A binder for this site has to cover a hydrophobic patch rich in phenylalanine while also satisfying the charged residues around it. The target is an RNA polymerase sigma-70 region 2 domain-containing protein from Micrococcales, and the binder is a nanobody. Every structure and outcome here is a prediction, and none comes from a binding measurement.

Target sequence: MSTDNEIIERSRESPGAFAEVFDRHARTVHRYAARRLDAGVADDVMSETFLVAFERRTAFDGSANALPWLLGIATNLIKKHAPLEARAWKGNFQC

Starting nanobody: QVQLVESGGGLVQAGGSLRLSCAASGSISSIDAMGWYRQAPGKQREVVATSLGAGLTLYADSVKGRFTISRDNDKNTVDLQMNNLKPEDTADYYCRAEVASRSSGDQSYWGQGTQVTVSS

This is the structural model for those sequences.
């Protein structure tokens, strides 16, 4: 089984190979976003996480596991959304 | 050695729809990924959607659910169906094709762009 680094390096020559990174990690990235956002928004964040990762694949640091990198991207995207958790908490009168 | 020609841009009212099309010609057998990008005045070019192997399509979160990328390998086209358009979708839209190559350099080709204007 190829490491994530091996797949991402191959995707520099064969861009379509990047789909294997998606297949490995999409569910985990989605669950990460869904803990913080509504399910529909979480799906959008998951999709854009992999789009950003694909665009930046030449800057990947060579780690055998790409998940921390993907979750870093997802975290930045989550921050750009208005936090639904914060909006839901505005009905809560406790600090 | 790949040429890309976009079409389908224009002026449309907010809430409306447009379909962009990108036709590829030349050494097209090496095309491995195709996508749509956009650039609004004064902003950096951003990826909108990409079509990768195995039927995988990925979208920017600002367009997901409204835009659909589709690829026709028989016609060598990639289309972008844009529904429920908003003024912030106003931009020049560019088609990009990335080719499989042994070189690690820039292996992509770009179309000339087609302008989309969404009026409120």
């Amino acid at each position: 089984m190829s490491t994530d680094n091996e797949i991402i390096e191959r995707s520099r020559e064969s861009p379509g190979a990047f789909a294997e990174v998606f297949d490995r990690h999409a569910r985990t990235v989605h669950r990460y976003a869904a803990r913080r956002l509504d399910a529909g928004v979480a799906d959008d964040v998951m999709s854009e996480t992999f789009l950003v990762a694909f665009e930046r694949r030449t800057a990947f640091d060579g780690s055998a596991n790409a998940l921390p990198w993907l979750l870093g991207i997802a975290t930045n995207l989550i921050k750009k959304h208005a936090p639904l958790e914060a909006r839901a908490w505005k009905g809560n009168f406790q600090c | 050695q790949v040429q890309l020609v976009e079409s389908g841009g224009g002026l449309v009212q907010a809430g409306g729809s447009l379909r962009l099309s990108c036709a590829a010609s030349g050494s097209i057998s090496s095309i491995d990924a195709m996508g749509w990008y956009r650039q609004a005045p004064g902003k950096q070019r951003e990826v909108v959607a990409t079509s990768l192997g195995a039927g995988l399509t990925l979208y920017a979160d600002s367009v997901k659910g409204r835009f659909t990328i589709s690829r026709d390998n028989d016609k060598n086209t990639v289309d972008l169906q844009m529904n429920n358009l908003k003024p912030e979708d106003t931009a020049d839209y560019y088609c990009r094709a990335e080719v499989a190559s042994r070189s690690s350099g820039d292996q992509s080709y770009w179309g000339q762009g087609t302008q989309v204007t969404v009026s409120s």

Numbering runs sequentially along each chain, without an antibody scheme. All mutations are in the binder, and each variant is compared with the working design, the best one so far.

## Position 107

In CDR3, Gln107 hydrogen-bonds to the backbone of target Arg12. What does mutating glutamine 107 to lysine do?

Predicted affinity holds steady, so glutamine stays. Lysine only grazes target Arg12 and Glu13, suggesting that the lost bond contributes little.

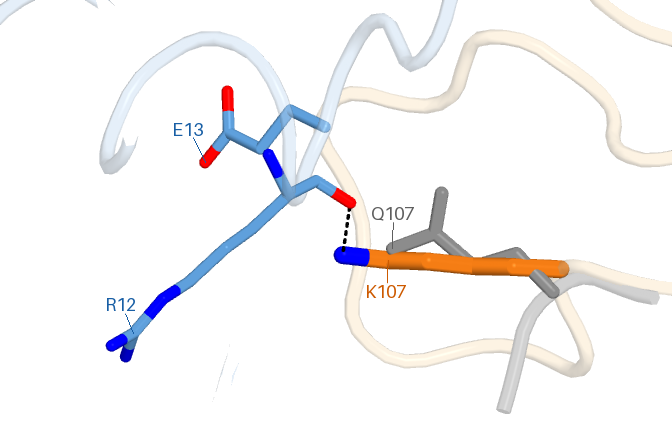
Glutamine 107 to lysine near target Arg12 and Glu13, with the old side chain gray, the new one orange and target residues blue. The close-ups each come from a single predicted structure, whose polar contacts are dashed; the text goes by what most predictions agree on, which may be fewer bonds.

## Position 50

Thr50 in CDR2 rests against target Phe54. How does threonine 50 to histidine fare?

Predicted affinity falls sharply, and no reliable binding pose emerges. The ring is probably too large for this spot beside the hydrophobic patch.

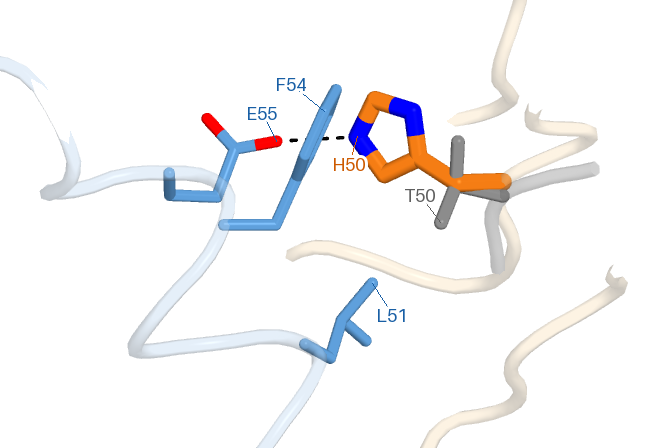
Threonine 50 to histidine, with target Leu51, Phe54 and Glu55.

## Positions 101 and 105

Ser101 forms a backbone-to-backbone hydrogen bond with target Glu13, while Gly105 has no lasting contact. What follows from serine 101 to arginine with glycine 105 to aspartate?

This variant is a better predicted binder and becomes the working design. Arg101 keeps the backbone bond and Asp105 makes no stable contact, so the contacts neither explain the gain nor single out one mutation.

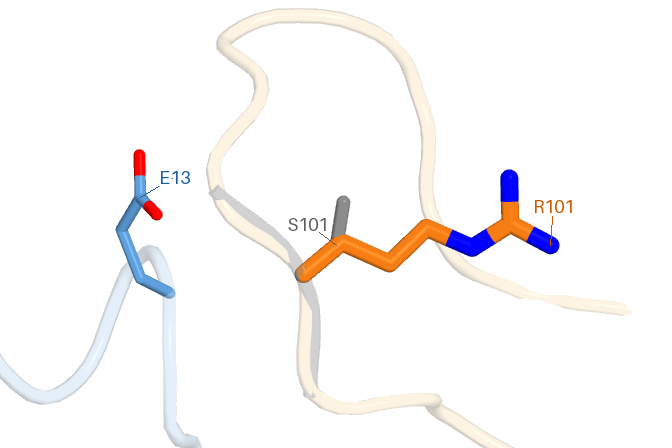
Serine 101 to arginine, beside target Glu13.

## Position 58

Leu58 in CDR2 nestles against target Phe22, Phe50 and Leu51. What is the effect of leucine 58 to phenylalanine?

It is expected to reduce affinity greatly, and the pose becomes uncertain. Both residues are hydrophobic, so shape is the likely problem: a rigid ring may not fit where branched leucine does.

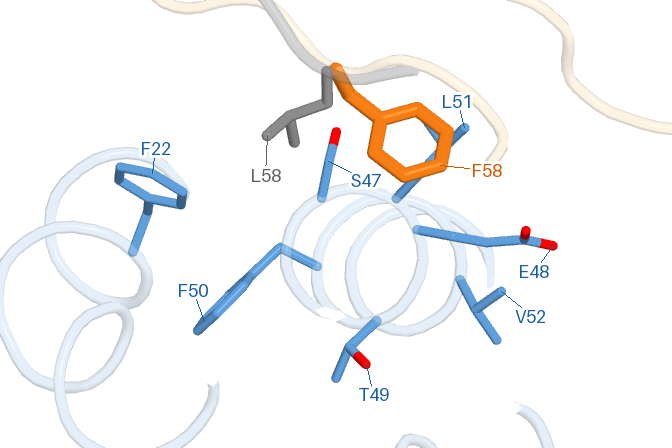
Leucine 58 to phenylalanine, overlaid on the earlier pose near target Phe22, Phe50 and Leu51.

## Position 54

The binder's Ala54 makes no persistent target contact. What happens with alanine 54 to serine?

Predicted affinity rises, and the mutation is carried forward. Serine only brushes target Ala19, but binder Leu52 now packs against that residue, and Gln107 gains a hydrogen bond to the backbone of target Glu13. The benefit may come indirectly, from a small shift in fit.

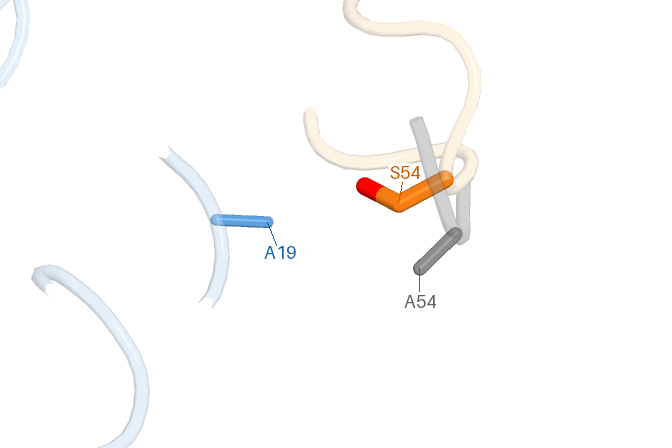
Alanine 54 to serine, next to target Ala19.

## Position 57

The binder's Thr57 also lacks a stable contact. How does threonine 57 to lysine compare?

Predicted affinity is essentially unchanged, and threonine is retained. Lysine finds no partner either, so its charge apparently has little to act on.

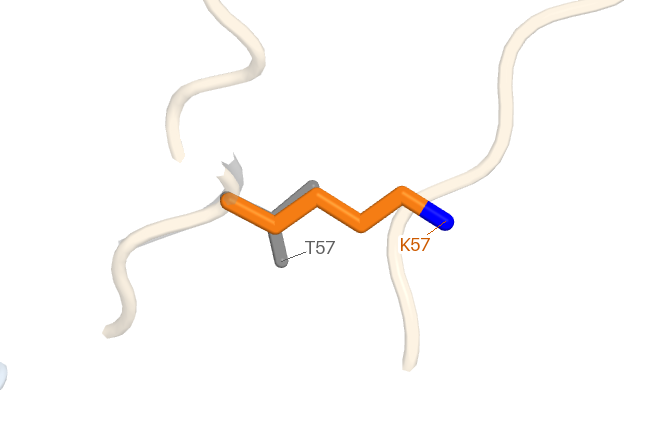
Threonine 57 to lysine, with no target residue close enough to draw.

## Positions 100 and 101

Ala100 lightly touches target Glu13, Ser14 and Pro15, and Arg101 has its backbone bond to Glu13. What comes of alanine 100 to leucine with arginine 101 to serine?

The variant is a comparable predicted binder and is not adopted. Leu100 packs against target Ser14, binder Asp32 gains a hydrogen bond to that serine, and Ser101 preserves the backbone bond. However, Gln107 loses its bonds to target Arg12 and Glu13, so gains and losses may cancel.

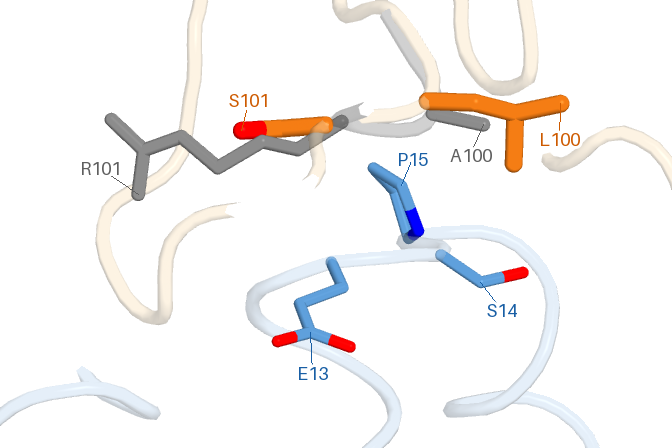
Alanine 100 to leucine and arginine 101 to serine, with target Glu13, Ser14 and Pro15.

## Positions 33 and 52

Ala33 in CDR1 skims target Pro15 and Phe54, while Leu52 lies against target Phe18, Ala19 and Phe54. What do alanine 33 to methionine and leucine 52 to histidine do together?

They give a far poorer predicted binder with no dependable pose. Methionine may crowd the interface, or polar histidine may suit the aromatic patch badly; the pairing leaves this unresolved.

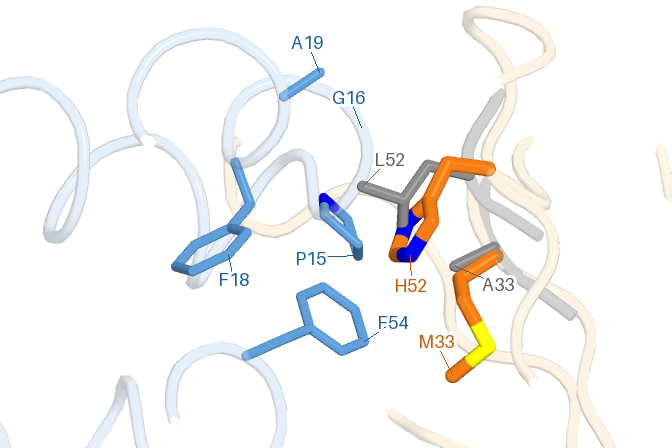
Leucine 52 to histidine and alanine 33 to methionine, overlaid on the earlier pose near target Pro15, Phe18, Ala19 and Phe54.

## Positions 103 and 106

Neither Ser103 nor Asp106 engages the target consistently. What results from serine 103 to glycine with aspartate 106 to alanine?

The pair is expected to enhance affinity and joins the working design. Gly103 hydrogen-bonds through its backbone to target Glu13. Ala106 packs against target Pro15 and forms a backbone-to-backbone bond with target Arg12, which also gains packing and a salt bridge from binder Asp105.

Gln107 loses both its bonds, while binder Glu98 is no longer close to the like charge of target Glu55. The smaller residues probably let CDR3 settle differently, though neither can be credited alone.

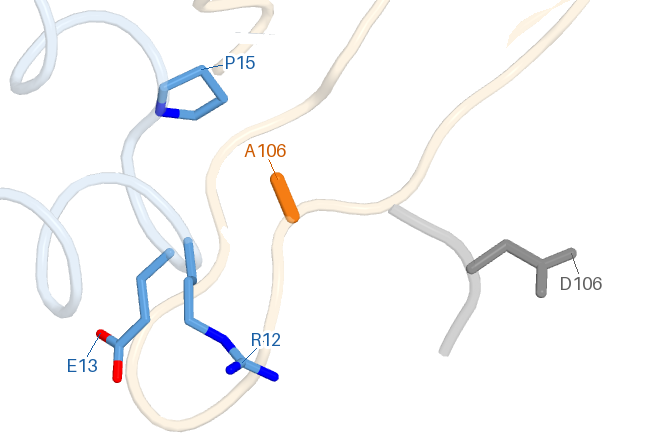
Aspartate 106 to alanine, with the old binder overlaid on the new pose near target Arg12, Glu13 and Pro15.

## Positions 52 and 104

Leu52 covers target Phe18, Ala19 and Phe54, whereas Ser104 just reaches target Glu13. How do leucine 52 to threonine and serine 104 to asparagine fare?

Predicted affinity falls steeply, leaving no trustworthy pose. Threonine, like histidine, is more polar than leucine and may cover the patch poorly, although Asn104 could contribute.

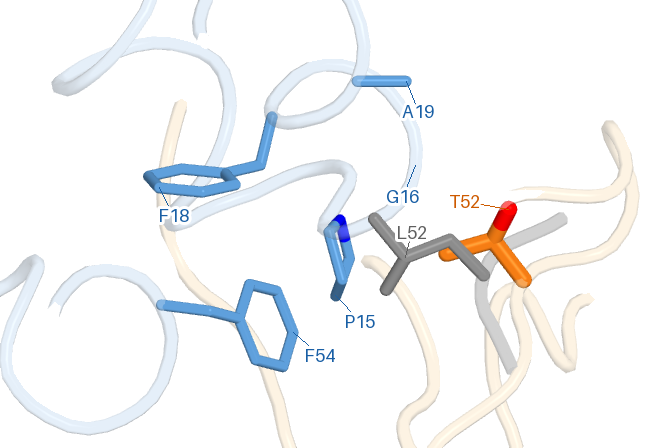
Leucine 52 to threonine, overlaid on the earlier pose near target Phe18, Ala19 and Phe54.

## Position 53

Gly53 makes glancing contact with target Gly16. What does glycine 53 to arginine change?

Predicted affinity stays about level, so glycine remains. Arginine makes no lasting contact and presumably points toward solvent.

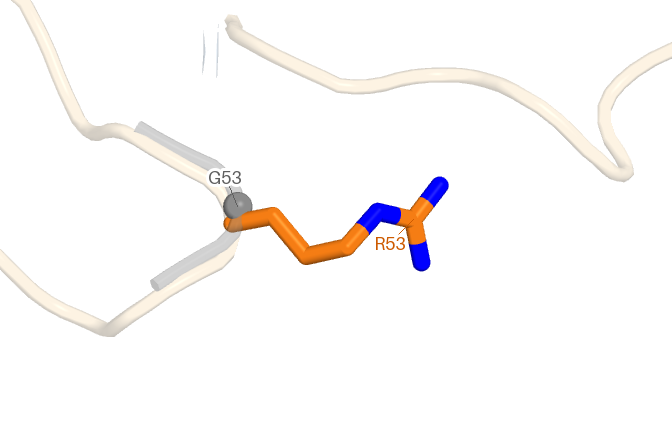
Glycine 53 to arginine, with no target residue within drawing range.

## Positions 32 and 98

Asp32 hydrogen-bonds to the backbone of target Gly16, Glu98 forms a salt bridge with target Arg57, and both touch target Pro15. What follows from aspartate 32 to threonine with glutamate 98 to leucine?

A large fall in affinity is predicted, and the pose is unreliable. Leucine cannot make the salt bridge and threonine may miss the backbone bond; either loss could be responsible.

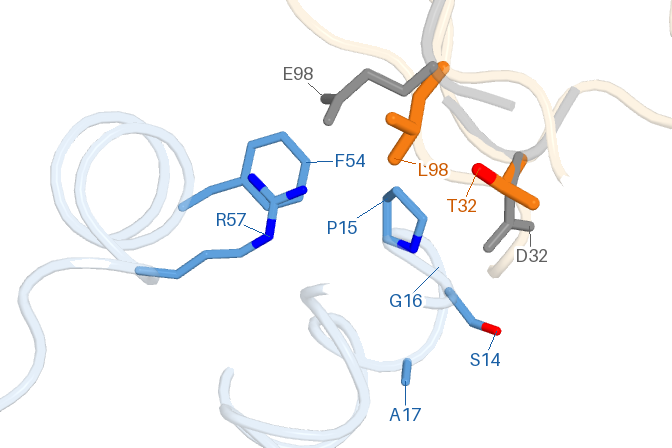
Aspartate 32 to threonine and glutamate 98 to leucine, overlaid on the earlier pose near target Pro15, Gly16 and Arg57.

## Position 106

Ala106 sits against target Pro15, its backbone bonded to that of target Arg12. What is the effect of alanine 106 to isoleucine?

The variant is a much poorer predicted binder, with no convincing pose. A bulky, branched side chain probably prevents the two backbones from meeting.

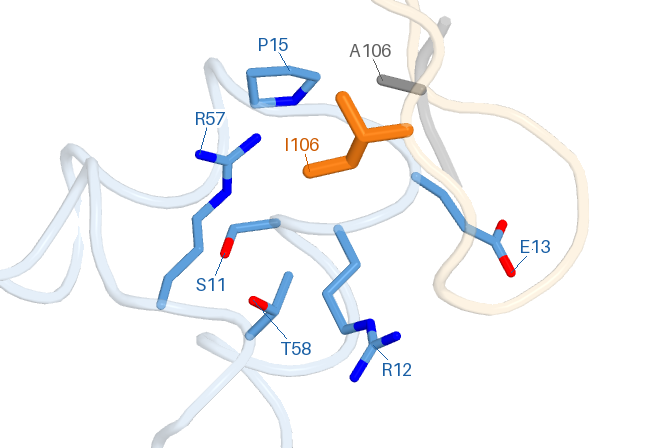
Alanine 106 to isoleucine, overlaid on the earlier pose near target Arg12, Glu13 and Pro15.

## Position 100

Ala100 now packs against target Ser14. How does alanine 100 to leucine fare on its own?

Predicted affinity falls heavily, and no pose is well supported. Leucine is tolerated in the earlier variant, alongside Ser101 and before the mutations at 103 and 106. The resettled loop may leave less room, though the difference at 101 could also matter.

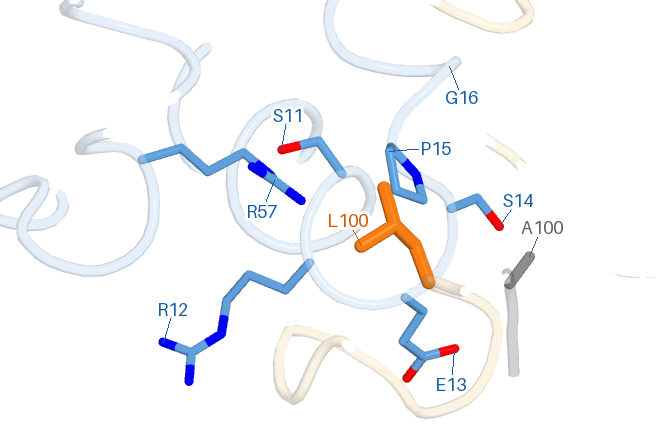
Alanine 100 to leucine, overlaid on the earlier pose near target Glu13, Ser14 and Pro15.

## Positions 32 and 56

Asp32 contacts target Pro15 and Gly16, and Leu56 leans on target Ala19 and Phe22. What happens with aspartate 32 to asparagine plus leucine 56 to phenylalanine?

This combination is expected to reduce affinity severely, and its pose is in doubt. The amide may weaken the bond to Gly16, the ring may crowd Phe22, or both.

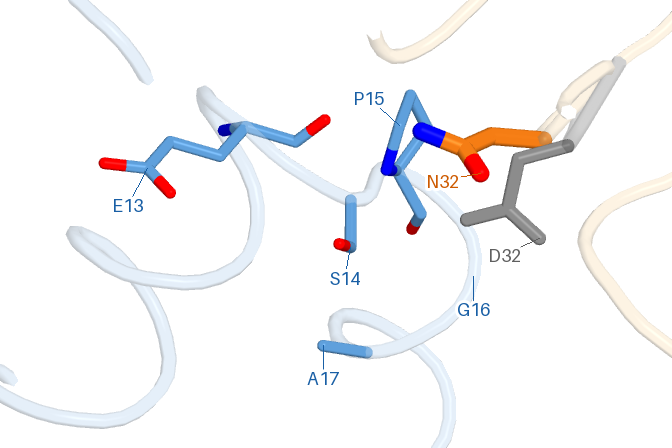
Aspartate 32 to asparagine, overlaid on the earlier pose near target Ser14, Pro15 and Gly16.

## Positions 32 and 59

Asp32 bonds to target Gly16, and the backbone of Tyr59 bonds to target Ser47. What comes of aspartate 32 to asparagine with tyrosine 59 to arginine?

Predicted affinity falls a long way. Asn32 still touches target Pro15 but bonds to target Ser14 instead of Gly16. Arg59 keeps the backbone bond, yet binder Lys64 loses its salt bridge with target Asp43 and its packing on Ser47. Either mutation could be at fault, since both regions are disturbed.

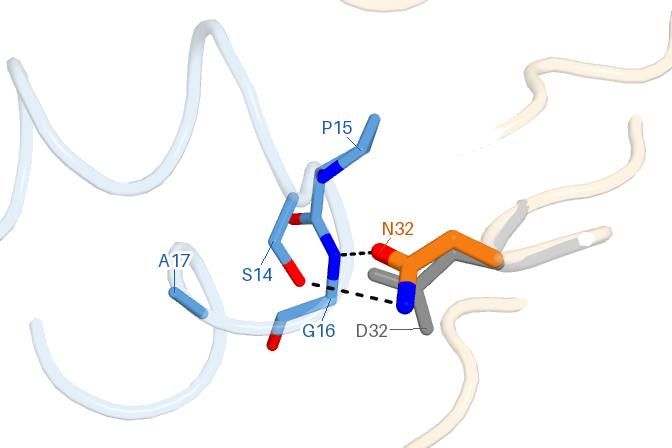
Aspartate 32 to asparagine, with target Ser14, Pro15, Gly16 and Ala17.

## Positions 101 and 106

Arg101 and Ala106 bond through their backbones to target Glu13 and Arg12, respectively, and Ala106 touches target Pro15. What do arginine 101 to serine and alanine 106 to serine do?

Predicted affinity hardly moves, and the working design stands. These contacts all persist, and Ser106 adds a hydrogen bond to the Arg12 backbone without evident benefit. Serine is probably small enough to preserve the fit.

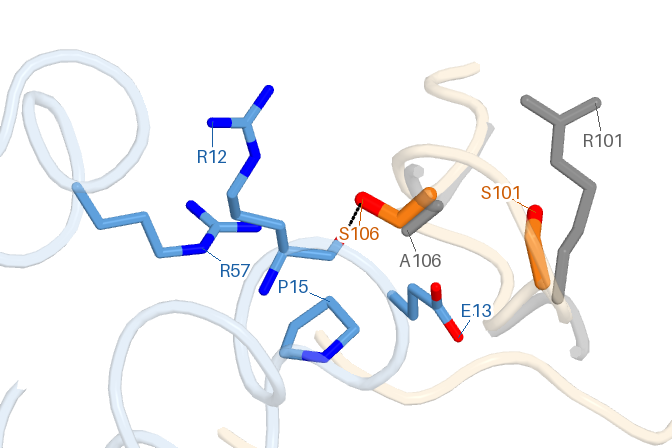
Alanine 106 to serine and arginine 101 to serine, with target Arg12, Glu13, Pro15 and Arg57.

## What the predictions favor

The best design carries Ser54, Arg101, Gly103, Asp105 and Ala106. It is a far better predicted binder than the starting nanobody, and its interface is modelled with confidence.

Final sequence: QVQLVESGGGLVQAGGSLRLSCAASGSISSIDAMGWYRQAPGKQREVVATSLGSGLTLYADSVKGRFTISRDNDKNTVDLQMNNLKPEDTADYYCRAEVARRGSDAQSYWGQGTQVTVSS

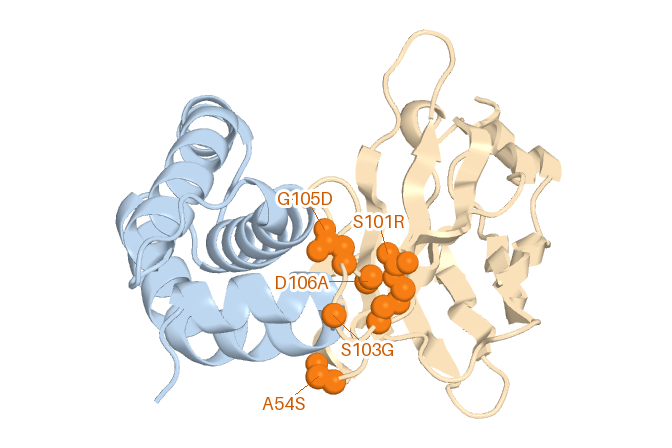
The final complex, with the target pale blue, the binder pale orange and side chains that differ from the start as orange spheres.

The predictions favor keeping binder Leu52, Leu56 and Leu58 over target Phe18, Phe22, Phe50, Leu51 and Phe54, with compact Thr50 beside them. Variants with rings at these positions, or polar residues at 52, all fare much worse, though several carry a second mutation.

Around that patch, they favor keeping binder Asp32 against the backbone of target Gly16 and binder Glu98 paired with target Arg57, although neither is tested alone. The framework's Tyr37 and CDR3's Arg96 meet target Glu55, and binder Lys64 pairs with target Asp43 and Asp44; these positions are never mutated.

Along target Arg12 to Pro15, the favored CDR3 makes backbone bonds from positions 101, 103 and 106, with Asp105 pairing with Arg12. It has glycine at 103, alanine at 100 and alanine or serine at 106. Bulk at 100 or 106 is best avoided in this loop, and added positive charge at binder positions 53, 57 or 107 brings no predicted gain.